Target, the pilus assembly protein PilZ from Gemmobacter: MLAAVPAVADPRITCRGPEGGHLGAGPACSSLTGLLAGRNVVVTLQLTRDEPQALAGRLIWQTTGGMVSGPIVEVTSADRPLDRRAGERLARGLVQVSDLP

Starting minibinder: QKRNEEKYTFEIAVIDPETGTRLYFRITFDEEQLRRVARAARARNRNTDDFYYWAYSLLLSIFLQ

This is the structural model for those sequences.
Amino acid sequence: MLAAVPAVADPRITCRGPEGGHLGAGPACSSLTGLLAGRNVVVTLQLTRDEPQALAGRLIWQTTGGMVSGPIVEVTSADRPLDRRAGERLARGLVQVSDLP
Amino acid sequence: QKRNEEKYTFEIAVIDPETGTRLYFRITFDEEQLRRVARAARARNRNTDDFYYWAYSLLLSIFLQ
Repeated sequence: MLAAVPAVADPRITCRGPEGGHLGAGPACSSLTGLLAGRNVVVTLQLTRDEPQALAGRLIWQTTGGMVSGPIVEVTSADRPLDRRAGERLARGLVQVSDLP
Repeated sequence: QKRNEEKYTFEIAVIDPETGTRLYFRITFDEEQLRRVARAARARNRNTDDFYYWAYSLLLSIFLQ
């Protein structure tokens, strides 16, 4: 154990769209950043669907045993577009289901 | 040789009380992920046979938050 780590790093969060592009500050990514604030984790949000009625993705995170992929969480609407809260709901679901360190 | 890529899906349907929208929340595990969740549940709970209830409680917590 190192005697003093001078900084507890902010989380390292990368967000990627369904085609692998960098999302930036989309609602799911912003919410994930807030939920993980102050935690020493390296996490990728990989969206698998980003459509008017469907938003889905998984977290991929670093562990001492290597990279781990979490379950896919999906939020869909039956008959109208998802509203702004869908991203927040996805981020909360992914954090709850993913057993992050 | 990959021959065990089964997926396990758990879903609830809810009505958003603010908008009336019918929403579906779904979690999909592969077999390894499901085993990881089971190990975590056992570490927290001495009675660990209830993966089914554990998955549904996670789904409910996504909506109720």

All structures and binding outcomes here are computed predictions, with no measured affinities behind them.

## Variant 1

Changing phenylalanine 25 to histidine, arginine 26 to methionine and threonine 28 to valine was predicted to impair binding severely, and the parent (the starting design) was kept. In the parent's second strand, Phe25 lay against target Val75 and Arg89, Arg26 formed a salt bridge with target Glu74, and the backbones of Arg26 and Thr28 paired with the target's strand. The variant could not be placed reliably, so lost packing and charge pairing were only plausible causes.

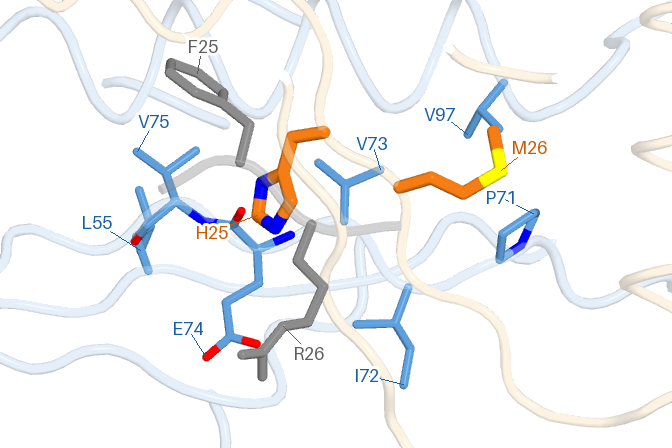
Phenylalanine 25 to histidine and arginine 26 to methionine, overlaid on the parent's pose near target Val73, Glu74 and Val75, with old side chains gray, new ones orange and target residues blue. Throughout, dashed lines are the polar contacts of just the one model drawn; the text counts only contacts that most of the models share.

## Variant 2

With threonine 19 to histidine and leucine 23 to glycine, computed binding went down sharply. The binder's loop lost a hydrogen bond to target Arg80, its second strand lost packing against target Ser77, and its Asp16 and Glu18 lost their salt bridges. Flexible glycine may have loosened the strand, though neither edit was tested alone. The parent stayed.

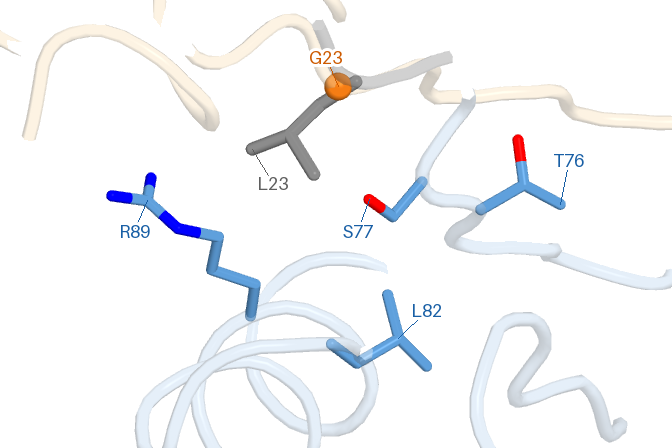
Leucine 23 to glycine, near target Thr76, Ser77 and Leu82.

## Variant 3

Threonine 21 to asparagine and glutamine 33 to asparagine left predicted affinity essentially unchanged. Binder Asn21 added a hydrogen bond to target Ser77, while the shorter Asn33, in the first helix, bonded to the backbone of target Ser69 but no longer Gly70. Gain and loss may have cancelled, and neither edit was kept.

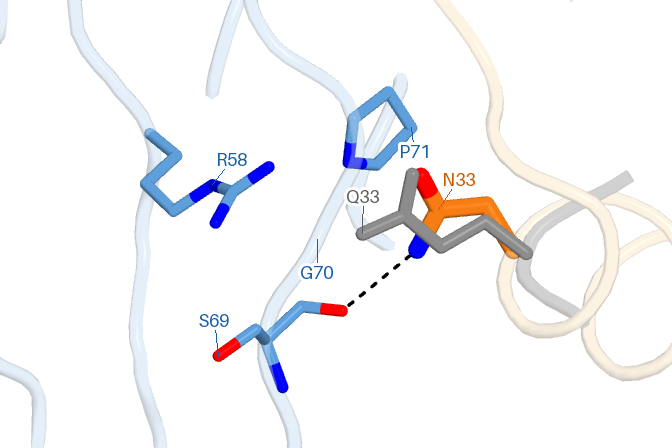
Glutamine 33 to asparagine, beside target Ser69, Gly70 and Pro71.

## Variant 4

Predicted affinity increased with threonine 21 to alanine, tyrosine 24 to threonine and phenylalanine 63 to alanine, making this the new parent. Binder Ala21 still rested against target Arg80, and Thr24 kept the backbone pairing with target Thr76 while losing tyrosine's contact with Ala78. In the second helix, Ala63 made a backbone hydrogen bond to target Arg89, which phenylalanine had only grazed. Binder Arg22 also gained contact with target Asp79. Smaller side chains perhaps allowed a closer fit.

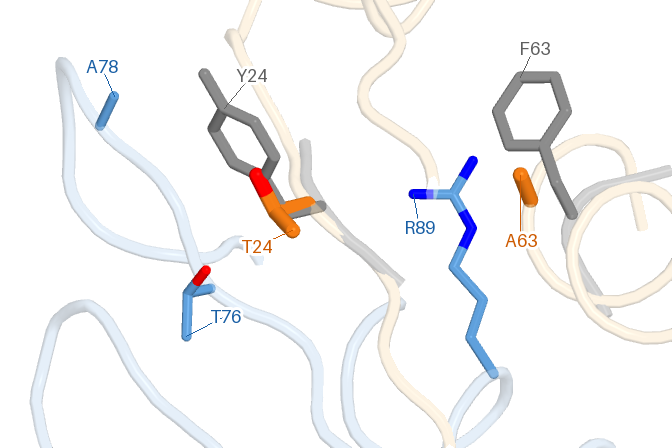
Tyrosine 24 to threonine and phenylalanine 63 to alanine, with target Thr76, Ala78 and Arg89.

## Variant 5

Glutamate 18 to lysine and leucine 58 to isoleucine were predicted to stabilize the complex, and both were carried forward. Binder Lys18 still touched target Arg85 but replaced a salt bridge with like charges, an unlikely source of the gain. Ile58, in the second helix, kept leucine's contacts with target Gln96 and Val97. Binder Trp54 now reached target Val97, Ile62 hydrogen-bonded to target Arg89, and Arg44 paired with target Asp99. A better-seated helix may have outweighed the repulsion.

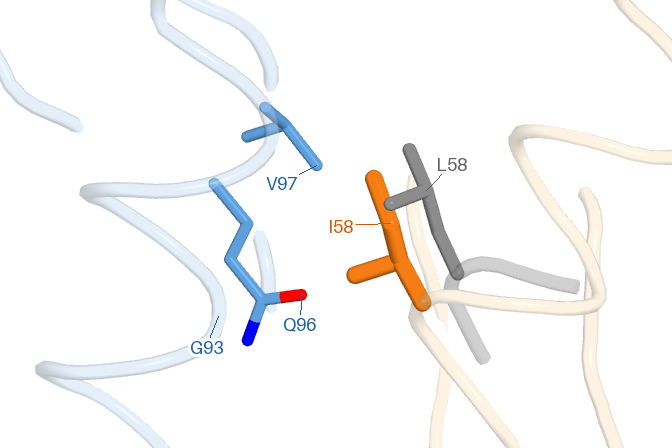
Leucine 58 to isoleucine, facing target Gly93, Gln96 and Val97.

## Variant 6

Threonine 24 to tyrosine, with arginine 42 to glutamate, scored level with the parent and was not retained. Binder residue 24 paired with the backbone of target Thr76 either way, and residue 42 had no lasting target contact. This suggested that the side chain at 24 mattered little.

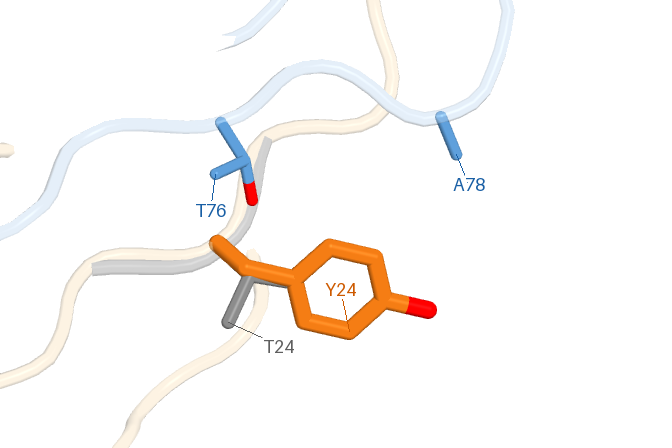
Threonine 24 to tyrosine, near target Thr76 and Ala78.

## Variant 7

Computed binding held steady after lysine 2 to glutamate and lysine 7 to leucine, so the parent stood. Neither position in the binder's N-terminal loop engaged the target. The salt bridge from binder Arg44 to target Asp99 vanished without evident cost.

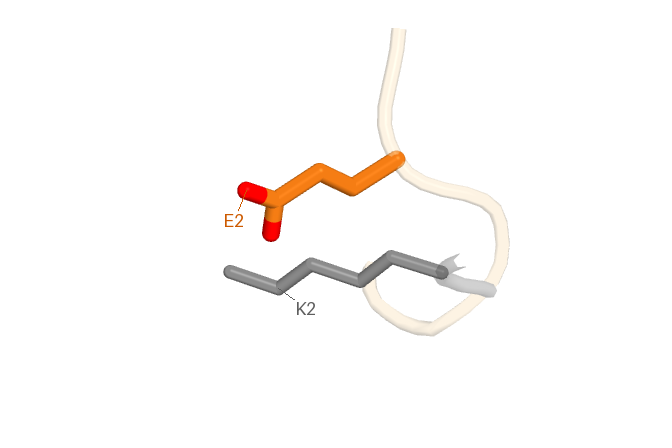
Lysine 2 to glutamate, with the old binder overlaid on the new pose and no target residue nearby.

## Variant 8

Alanine 38 to isoleucine and threonine 48 to alanine made no appreciable difference to predicted affinity. These sites, one in each binder helix, had no persistent target contact before or after. The parent was kept.

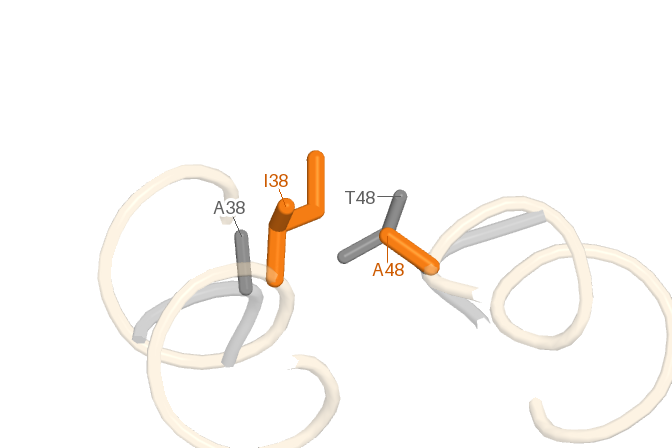
Alanine 38 to isoleucine and threonine 48 to alanine, with no target residue in range.

## Variant 9

Lysine 2 to arginine and arginine 46 to tyrosine were predicted neither to improve nor to impair binding. Both lay in binder loops that had no steady hold on the target, and both were dropped.

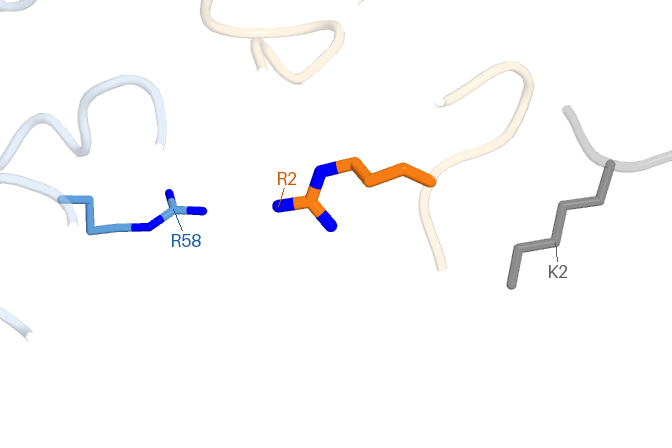
Lysine 2 to arginine near target Arg58, with the old binder overlaid on the new pose.

## Variant 10

The score barely moved with alanine 13 to arginine, glutamate 32 to alanine and tyrosine 52 to aspartate. None of these binder positions engaged the target. Binder Arg22 gained a salt bridge to target Asp79 without apparent benefit, and the parent remained.

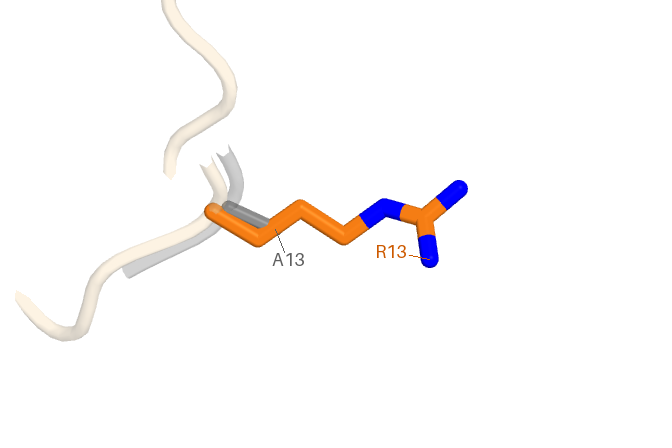
Alanine 13 to arginine, with no target residue nearby.

## Variant 11

Tyrosine 8 to isoleucine with threonine 48 to alanine was superior by the score and became the parent. Contacts did not explain this: neither site engaged the target, and binder Arg44 lost its salt bridge. Since Ala48 had been part of a neutral pair in variant 8, Ile8 was the likelier contributor, perhaps because β-branched side chains suit strands such as the binder's first.

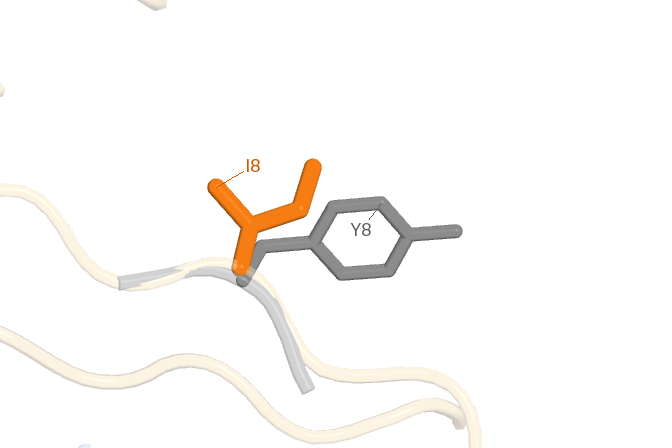
Tyrosine 8 to isoleucine, with no target residue in range.

## Variant 12

Predicted affinity decreased with asparagine 4 to glycine and aspartate 30 to threonine, and both were discarded. Binder residue 4 had no stable target contact, while Asp30, in the loop after the second strand, had brushed target Arg58. Threonine did not, so a weak charge attraction may have been lost.

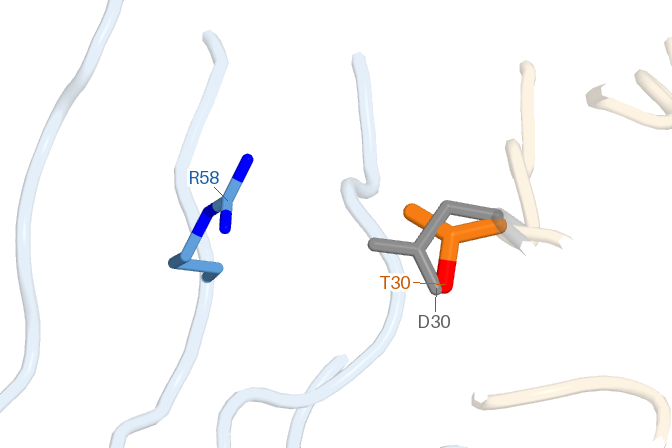
Aspartate 30 to threonine, near target Arg58.

## Variant 13

Lysine 7 to leucine, valine 14 to alanine and leucine 60 to serine were together inferior by the score, leaving the parent in place. None of these binder sites engaged the target. Leu7 had been tolerated in variant 7, so shrinking hydrophobic residues in the first strand and second helix may have weakened the binder's own fold.

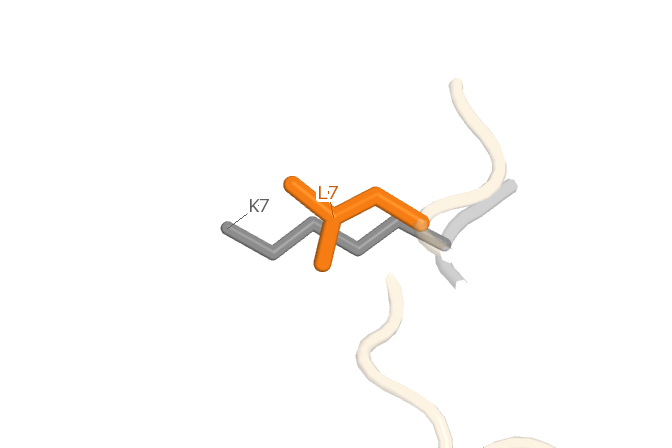
Lysine 7 to leucine, with no target residue nearby.

## Variant 14

With glutamine 1 to proline and phenylalanine 10 to valine, computed binding stayed about the same. Neither the binder's terminus nor this first-strand site made lasting target contact, and the edits were not kept.

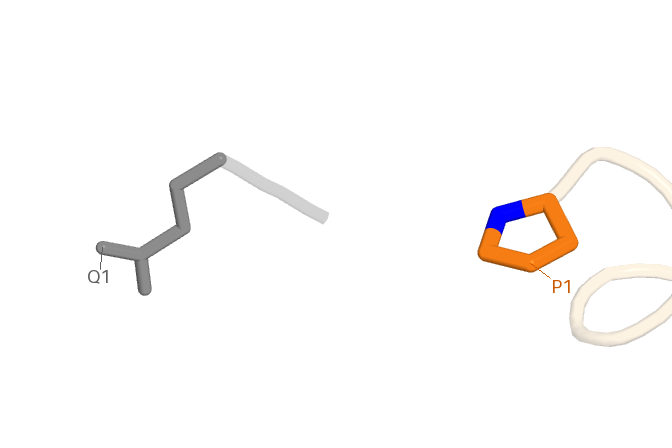
Glutamine 1 to proline, with the old binder overlaid on the new pose and no target residue in range.

## Variant 15

Arginine 22 to histidine and alanine 63 to aspartate were predicted to destabilize the complex greatly, and the parent stayed. Binder His22 preserved the contacts with target Ala78 and Asp79. Asp63 gained a salt bridge to target Arg89, but the backbone hydrogen bonds from binder residues 62 and 63 to that arginine disappeared. The new charge pair may have disturbed the fit of the helix end, though histidine could not be ruled out.

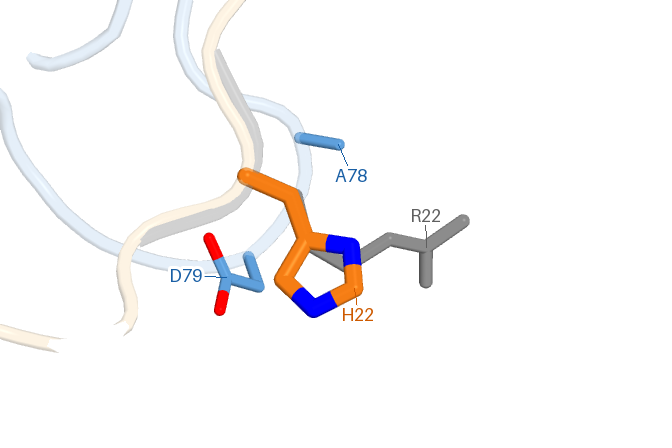
Arginine 22 to histidine, beside target Ala78 and Asp79.

## Variant 16

Computed binding went down steeply with arginine 26 to tyrosine, arginine 36 to methionine and isoleucine 62 to aspartate, so none was retained. Binder Tyr26 kept the strand pairing but lost the salt bridge to target Glu74, and Met36 lost contact with target Val68. Asp62 paired with target Arg92 but gave up the packing on Gly93 and the hydrogen bond to Arg89. Binder Phe29 and Trp54 also left target Val97. One new salt bridge apparently could not offset these losses.

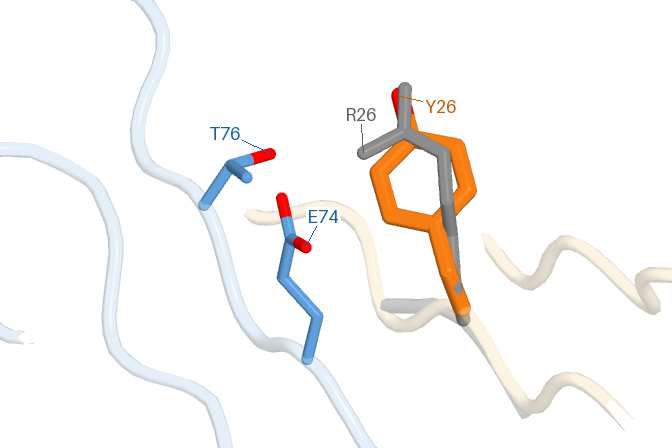
Arginine 26 to tyrosine, beside target Glu74 and Thr76.

## Variant 17

Aspartate 16 to asparagine, phenylalanine 29 to tyrosine and alanine 63 to methionine caused a large decrease in predicted affinity and were discarded. At the end of the binder's first strand, neutral Asn16 lost the salt bridges to target Arg85 and Arg89. The more polar Tyr29 kept target Pro71 but lost Val97, while Met63 retained its backbone bond to target Arg89. The missing charge was a plausible cause, though not an isolated one.

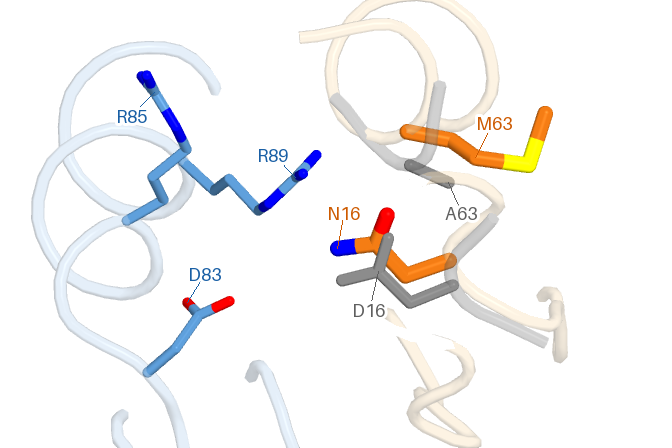
Aspartate 16 to asparagine and alanine 63 to methionine, with target Asp83, Arg85 and Arg89.

## The final design

Variant 11 was the best overall, far superior to the start by the score and with a confidently predicted interface. It carried Ile8, Lys18, Ala21, Thr24, Ala48, Ile58 and Ala63.

Final sequence: QKRNEEKITFEIAVIDPKTGARLTFRITFDEEQLRRVARAARARNRNADDFYYWAYSILLSIALQ

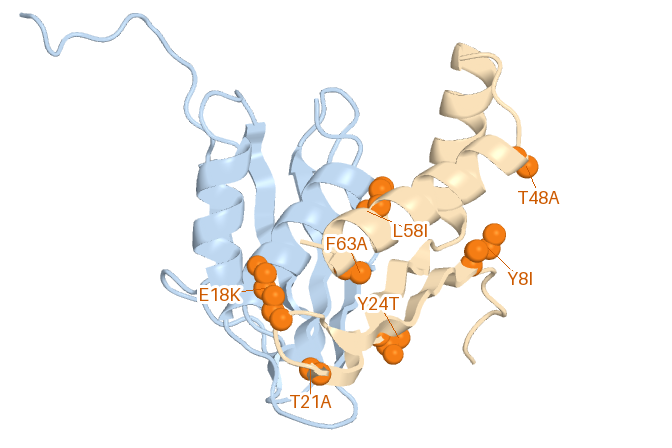
The final complex, with the target pale blue, the binder pale orange and side chains that differ from the start as orange spheres.

## What the predictions favored

Because edits came in groups, these preferences were inferences. The predictions favored a binder strand whose residues 22, 24, 26 and 28 paired backbone to backbone with target Ala78, Thr76, Glu74 and Ile72. Along it, they favored hydrophobic Leu23 and Phe25 against target Ser77 and Val75, and positive Arg26 opposite target Glu74. Binder position 24 accepted threonine or tyrosine.

On the target's helix, they favored an acidic binder residue 16 facing Arg85 and Arg89, hydrophobic binder residues 27, 29, 54 and 58 around Val97, binder Ile62 over Gly93, and a small alanine at binder position 63.

The changes to avoid were those seen in the poorest predictions: glycine in the pairing strand, loss of charge at binder positions 16 or 26, and aspartate at 62 or 63, even when it made a salt bridge. Trimming the binder's Val14 and Leu60, away from the interface, also looked costly.